Nanobody substitutions against a DUF2470 domain

The target is a DUF2470 domain-containing protein from Longimonas sp.

Target sequence: MSFTSAAPRIINHMNEDHADALRLYVRAFSDAVPNGPVRMTGINADTMTLHLASSDTTVRIPFDPPLESADDAHMRLVQMVQEARATLDEQSTSPS

Starting nanobody, numbered sequentially: EVQLVESGGGLVQAGGSLRLSCVASGIIRSLDGMAWYRQPPGNERDWVATILYGGTNYADSVKGRFTVSRDNAKNTLYLQMNSLEPEDTATYYCWDPWRDIWGQGTLVTVSS

The predicted pose of the binder on its target:
């Protein structure tokens, strides 16, 4: 299955079930501040594209290394949410 | 406020089978992306399997012997473990990587 064929399913899954992760990616891997909903609008082997509704801003976050296939996207997105949490914890104290 | 609870561990003879359960509750509303890990005595946690959107990936050491399944109505993951070997002895954990929540684990001991 090509990335073009898989991208809509990945995008829908992230928007429906993992909106919290999308906000974390923006906070950790970009200079933007998410003041409202964040939605994934694109994904390919090299980047994911996130839209910040409140500012009408697009953020592109690279995959390093690039994804080898669409089947690898889910695991990488999971890895990246963990990286995002670690980055943000280093910048602030989190209760938990 | 425990959000993942594993069960089903115990003592089994080599060649035997066990089925583990992981019940998710609270803020965990989707099982996709969740994983099974195991920690052998005195060792680090090792990845076992991940349930993915559209499929499941397994560590090479368990392929063909272990099967992950899910019951969405009960918000529960299962790990069916067949043809168990002494090297499978470990505490088994389920993990929600999206929220970084681990269960408390269930011990599986496989005797020779």
């Amino acid at each position: 299955m090509s990335f073009t064929s898989a991208a809509p399913r990945i995008i829908n899954h992230m928007n429906e079930d993992h909106a919290d992760a999308l906000r974390l990616y923006v906070r950790a891997f970009s200079d933007a501040v998410p003041n409202g909903p964040v939605r994934m609008t694109g994904i390919n082997a090299d980047t994911m594209t996130l839209h910040l509704a409140s500012s009408d801003t697009t953020v592109r976050i690279p995959f390093d290394p690039p994804l080898e296939s669409a089947d690898d996207a889910h695991m990488r997105l999971v890895q990246m949410v963990q990286e995002a949490r670690a980055t943000l914890d280093e910048q602030s104290t989190s209760p938990s | 406020e425990v959000q993942l609870v594993e069960s089903g561990g115990g003592l089994v003879q080599a060649g035997g089978s066990l089925r583990l359960s992981c019940v998710a509750s609270g803020i965990i509303r989707s099982l996709d992306g969740m994983a099974w890990y195991r920690q052998p005595p005195g060792n680090e946690r090792d990845w076992v399997a991940t349930i993915l959107y559209g499929g499941t990936n397994y560590a090479d050491s368990v392929k063909g012997r272990f099967t992950v399944s899910r019951d969405n109505a009960k918000n529960t993951l299962y790990l069916q473990m067949n043809s168990l070997e002494p090297e499978d002895t470990a505490t088994y954990y389920c993990w929600d990587p999206w929220r970084d929540i681990w269960g408390q684990g269930t011990l599986v001991t496989v005797s020779s």

All structures and binding effects described here are computed, and none has been measured.

Step 1. L52Y+Y53L changes two CDR2 residues: Leu52 rests on target His74, and Tyr53 on target Arg9 and His13. The pair appears to boost predicted binding and becomes the working design. Tyr52 covers His74, Met75 and Val78, while Leu53 gives up Arg9 but touches His13 and His74, with a backbone hydrogen bond to the latter. Broader coverage of this helical surface probably helps, though neither substitution can be credited alone.

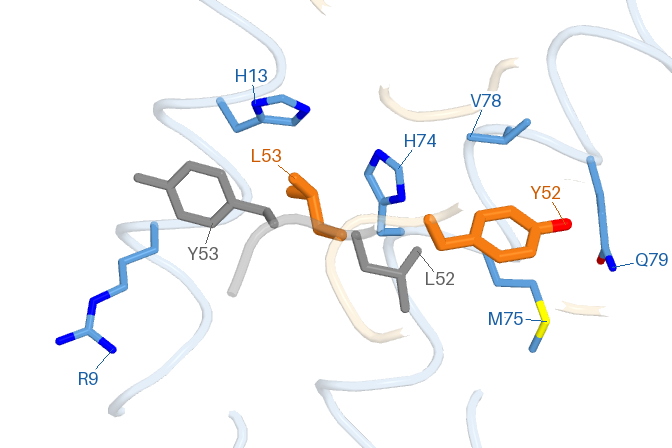
L52Y+Y53L near target His13, His74, Met75 and Val78, with old side chains gray, new ones orange and target residues blue. These views use one predicted model apiece and draw its polar contacts as dashes; the text goes by what most predictions agree on, which may be fewer bonds.

Step 2. W98K replaces the CDR3 tryptophan lying against target Met14, His18, Ala21, Leu77, Val78 and Val81, its backbone hydrogen-bonded to Arg85. Predicted affinity is severely compromised. No reliable binding pose emerges, probably because a slender, charged lysine cannot fill a largely nonpolar pocket as the indole ring does.

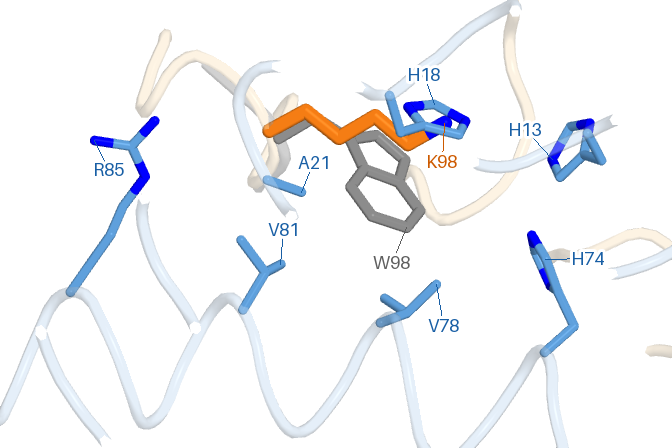
W98K laid onto the earlier pose, with target His18, Ala21, Val78 and Val81.

Step 3. G33E adds a side chain in CDR1, where Gly33 only grazes target His74 and Val78. The variant is expected to come out far behind the working design. Its placement is uncertain; a bulky acid may find neither room nor a suitable partner beside Val78.

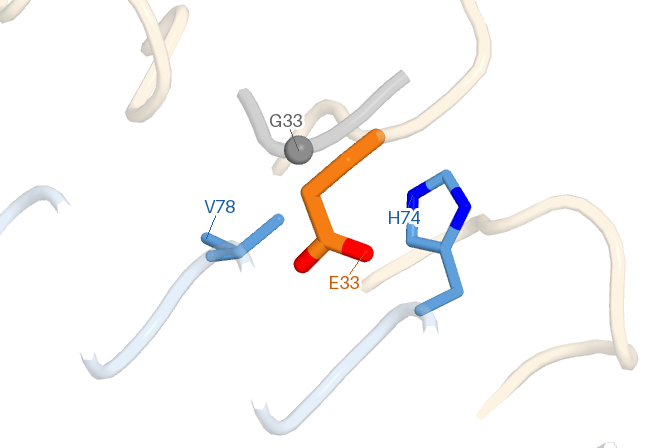
G33E near target His74 and Val78.

Step 4. S30G+D100N alters Ser30 in CDR1, which brushes target His13, and Asp100 in CDR3, which leans on target Arg85. This binder is a stronger predicted hit, and both substitutions are kept. Gly30 has no lasting target contact and Asn100 stays against Arg85, so the contacts do not explain the gain.

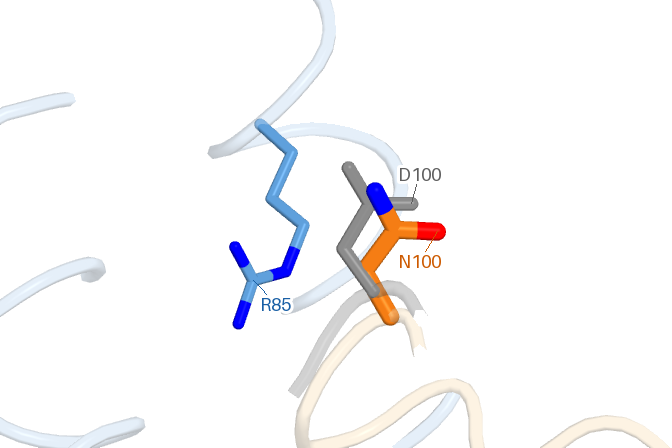
D100N beside target Arg85.

Step 5. D32Y replaces a CDR1 aspartate that hydrogen-bonds to target His13, His18 and His74, close to the like-charged target Asp17. Predicted binding goes down sharply. Tyr32 touches only His13; binder Leu53 picks up target Ile10, but binder Tyr52 loses Val78. The histidine bonds are likely worth more than relief from the neighboring negative charge.

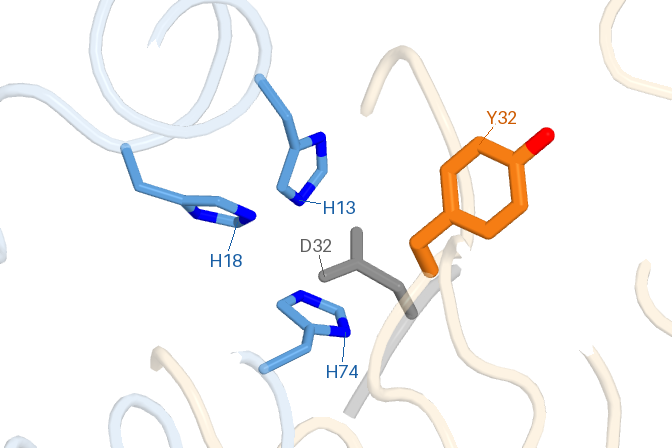
D32Y among target His13, His18 and His74.

Step 6. L53G+P97S changes Leu53, which sits on target His13 and His74, and Pro97 in CDR3, which sits on target Val78 and Gln82. The pair greatly impairs modelled binding. No dependable pose is found. Both substitutions remove nonpolar surface and loosen the backbone, so either could be responsible.

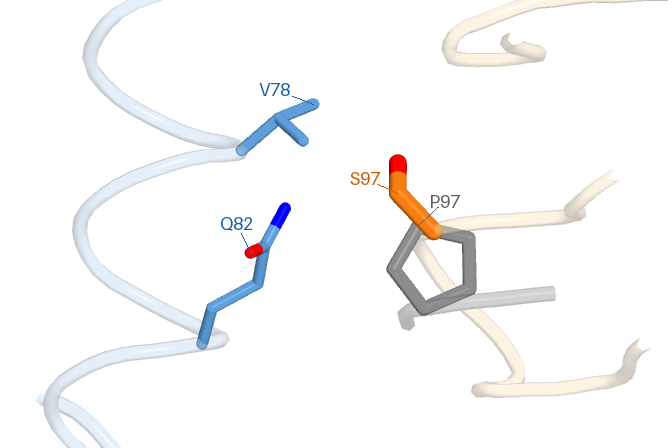
P97S near target Val78 and Gln82.

Step 7. L53H+N100D exchanges the leucine against target His13 and His74 and restores the acid where Asn100 meets target Arg85. Predicted binding appears heavily compromised. The complex is poorly defined. A polar ring may suit the leucine's site badly, and earlier designs did bind in the model with Asp100, but the two effects are not separated.

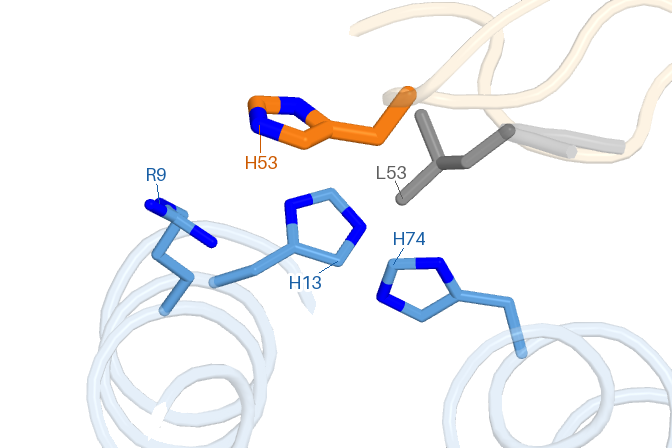
L53H near target Arg9, His13 and His74.

Step 8. Y52E replaces the ring spanning target His74, Met75 and Val78. The computed affinity is much poorer. The binder has no convincing placement, plausibly because a carboxylate is costly to bury against methionine and valine, whereas leucine and tyrosine both offer nonpolar surface.

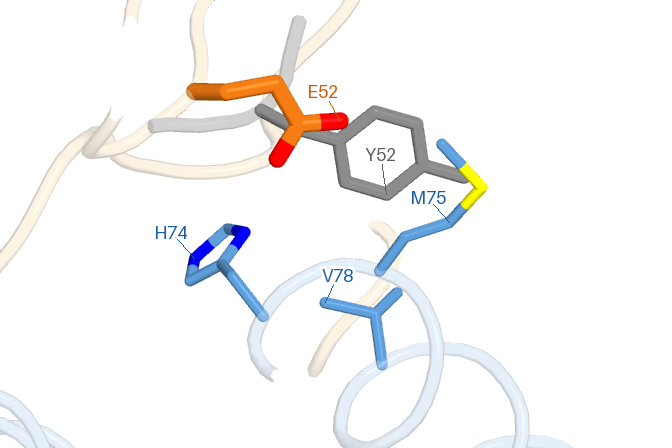
Y52E beside target His74, Met75 and Val78.

Step 9. D32F puts a plain aromatic ring in place of the aspartate bonded to target His13, His18 and His74. In the prediction it falls far behind the working design. No pose is well supported. Phenylalanine cannot replace those hydrogen bonds and, like tyrosine, may be too large for the site.

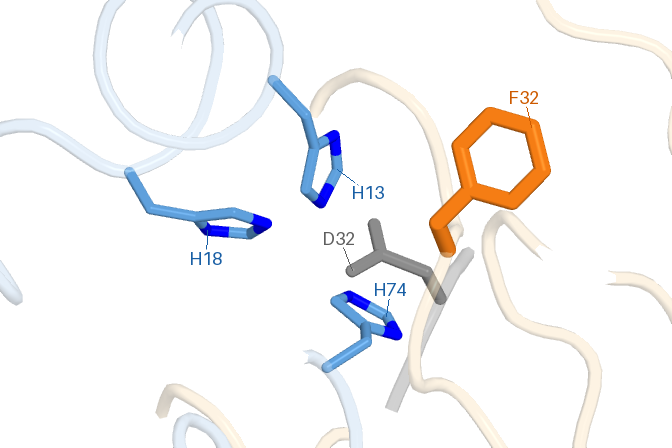
D32F among target His13, His18 and His74.

Step 10. P97V replaces the proline resting on target Val78 and Gln82. The binder is a stronger predicted hit and becomes the working design. Val97 keeps both contacts and adds a backbone hydrogen bond to target Arg85, while binder Arg29 gains contact with target Asp17. Valine likely preserves the nonpolar fit while letting the loop settle more favorably.

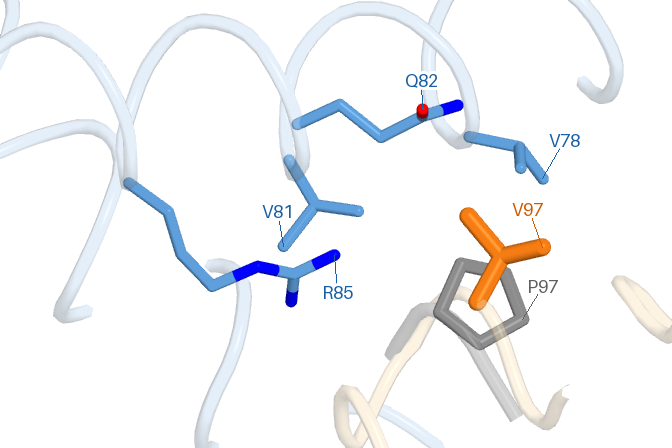
P97V near target Val78, Val81, Gln82 and Arg85.

Step 11. G54L enlarges a CDR2 glycine that has no persistent contact with the target. Predicted binding stays about flat, and Gly54 is retained. Leu54 reaches target Asp71, but a hydrocarbon side chain probably gains little from touching an acid.

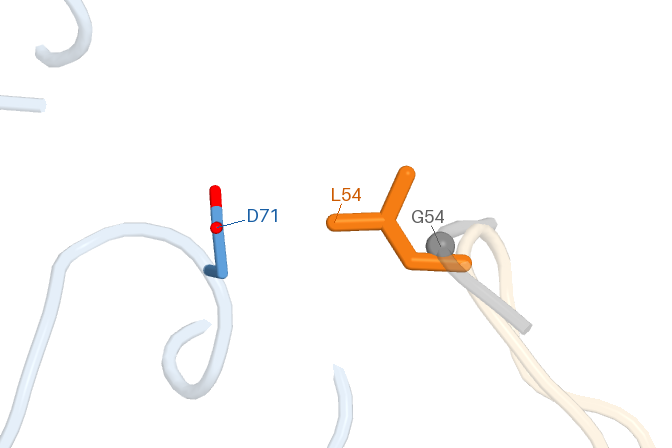
G54L near target Asp71.

Step 12. R29I+D32N removes two CDR1 charges: Arg29 forms a salt bridge with target Asp17, and Asp32 now hydrogen-bonds to target His18 and His74. Together they badly impair modelled binding. The pose becomes unreliable. Losing the salt bridge or disturbing the histidine bonds could each account for this, so asparagine's own effect remains unknown.

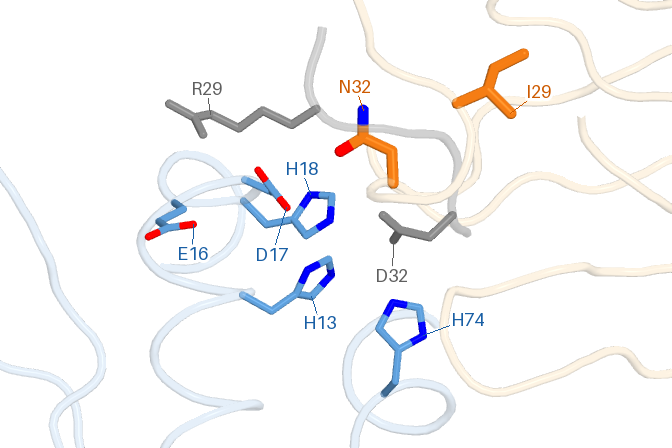
R29I+D32N laid onto the earlier pose, with target Asp17, His18 and His74.

Step 13. L53A shortens the leucine that touches target His13 and His74. Predicted binding appears far weaker. Ala53 keeps the His74 contact and its backbone hydrogen bond but no longer reaches His13. This suggests that the backbone bond is insufficient without a side chain long enough to bridge the two histidines.

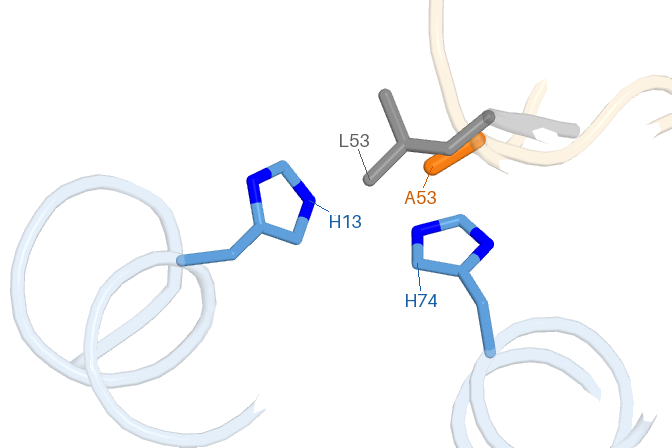
L53A beside target His13 and His74.

Step 14. D32Y+V97A changes Asp32, bonded to target His18 and His74, and Val97, which contacts target Val78 and Gln82 and bonds to Arg85 through its backbone. Expected affinity is greatly reduced. Tyr32 touches only His13, and Ala97 merely skims Val78, Val81 and Gln82. Binder Arg29, Trp95 and Asn100 also lose their respective contacts with target Asp17, Gln82 and Arg85. D32Y alone was already very costly in the model, leaving alanine's share unclear.

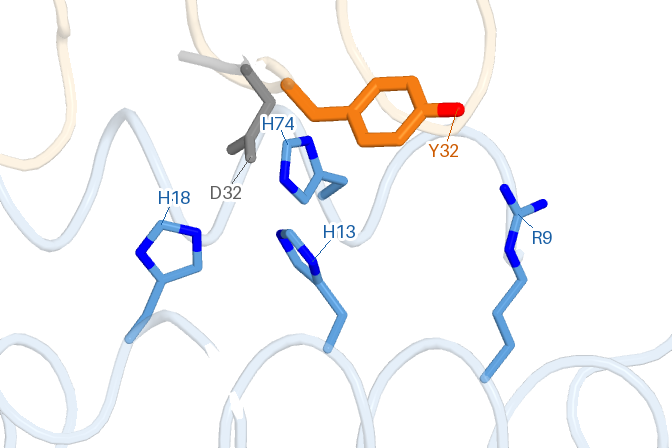
D32Y near target His13, His18 and His74.

Step 15. L53S puts a small polar residue where leucine bridges target His13 and His74. It is predicted to finish well behind the working design, by a large margin. No trustworthy pose results. As with alanine, too little side chain probably remains to span the histidines.

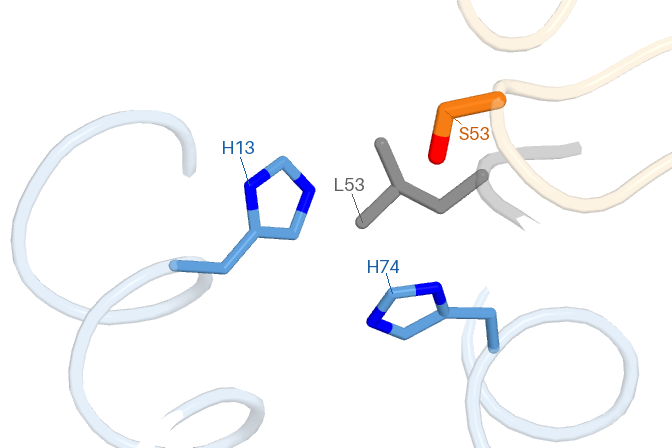
L53S beside target His13 and His74.

Step 16. R99I replaces a CDR3 arginine in only glancing contact with target Asp17, His18 and Arg85. This binder is a stronger predicted hit, and Ile99 joins the working design. It just brushes Arg85, while binder Arg29 gains contact with target His18. The benefit may be indirect, from removing a positive charge near Arg85 or making room for Arg29.

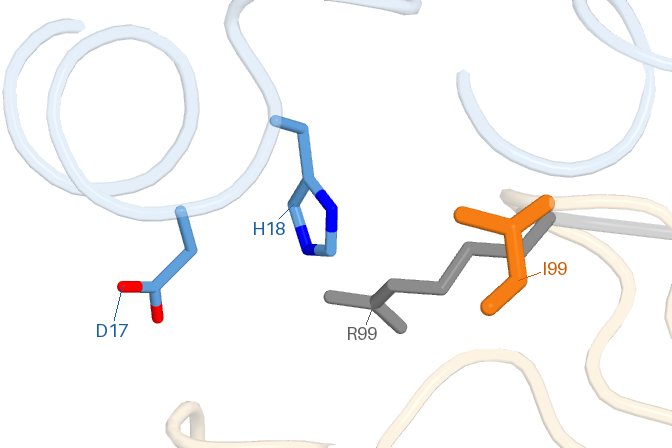
R99I near target Asp17 and His18.

Step 17. I99F+N100D alters Ile99, at the fringe of target Arg85, and Asn100, which lies against it. Predicted binding drops steeply. Phe99 remains peripheral, Asp100 forms a salt bridge with Arg85, and binder Asp32 gains a hydrogen bond to target His13 and moves away from Asp17. However, binder Arg29 loses both Asp17 and His18. The shift in CDR1 may outweigh the new bonds, though which substitution causes it is unresolved.

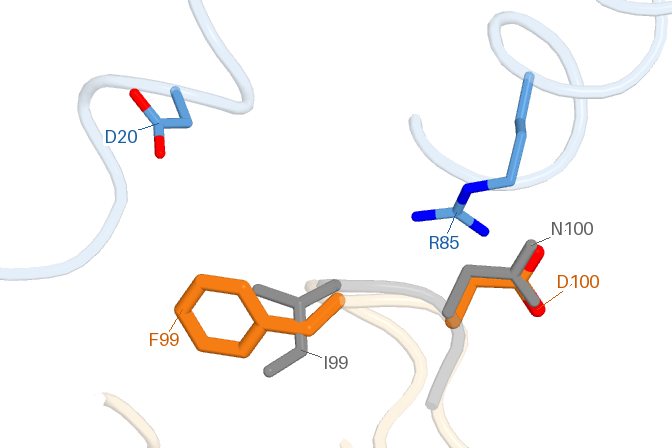
I99F+N100D near target Asp20 and Arg85.

Step 18. G33H+Y52R changes Gly33, in faint contact with target His74 and Val78, and Tyr52, which covers target His74, Met75 and Val78. The pair severely impairs predicted binding. The model settles on no clear pose. Crowding at 33 and charge at 52 would both fit the earlier glutamate results, but neither is isolated here.

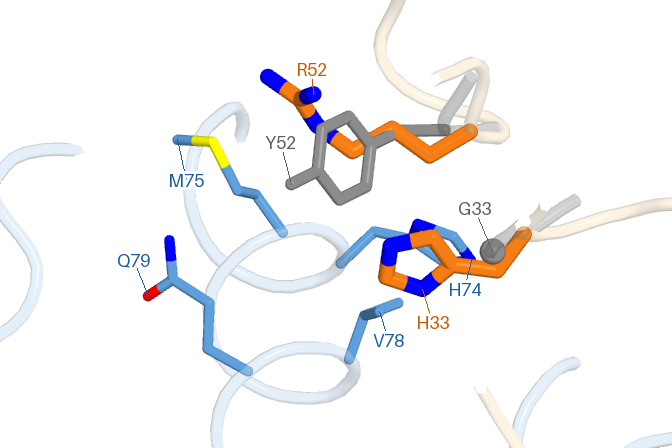
G33H+Y52R laid onto the earlier pose, with target His74, Met75 and Val78.

The best design is the one from step 16, carrying S30G+L52Y+Y53L+P97V+R99I+D100N. It is predicted to bind far better than the starting nanobody, and its interface is modelled with confidence.

Final sequence: EVQLVESGGGLVQAGGSLRLSCVASGIIRGLDGMAWYRQPPGNERDWVATIYLGGTNYADSVKGRFTVSRDNAKNTLYLQMNSLEPEDTATYYCWDVWINIWGQGTLVTVSS

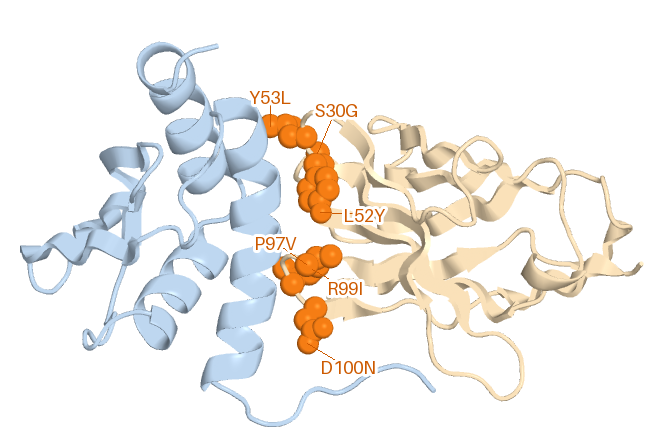
The final complex, with the target pale blue, the binder pale orange and side chains that differ from the start as orange spheres.

The predictions favor nonpolar coverage of the target's helices alongside a small polar anchor among its histidines. Binder Trp98 supplies a large ring for the pocket formed by target Met14, His18, Ala21, His74, Leu77, Val78 and Val81, and hydrogen-bonds to His18. Binder Tyr52 covers His74, Met75 and Val78, and Leu53 provides the aliphatic reach to bridge His13 and His74. Binder Val97 fits against Val78 and Gln82, with the backbones of 97 and 98 bonding to target Arg85.

On the polar side, the models favor binder Asp32 bonded to target His18 and His74, despite nearby Asp17. The best design also keeps binder Arg29 against Asp17 and His18 and Asn100 against Arg85, although neither is tested alone. Binder position 33 is best left as glycine, and isoleucine is preferred to arginine at 99. The predictions argue against glutamate at 33 or 52, lysine at 98, aromatic rings at 32 and small side chains at 53. An added contact at the edge, or a new salt bridge, is no assurance of better predicted binding.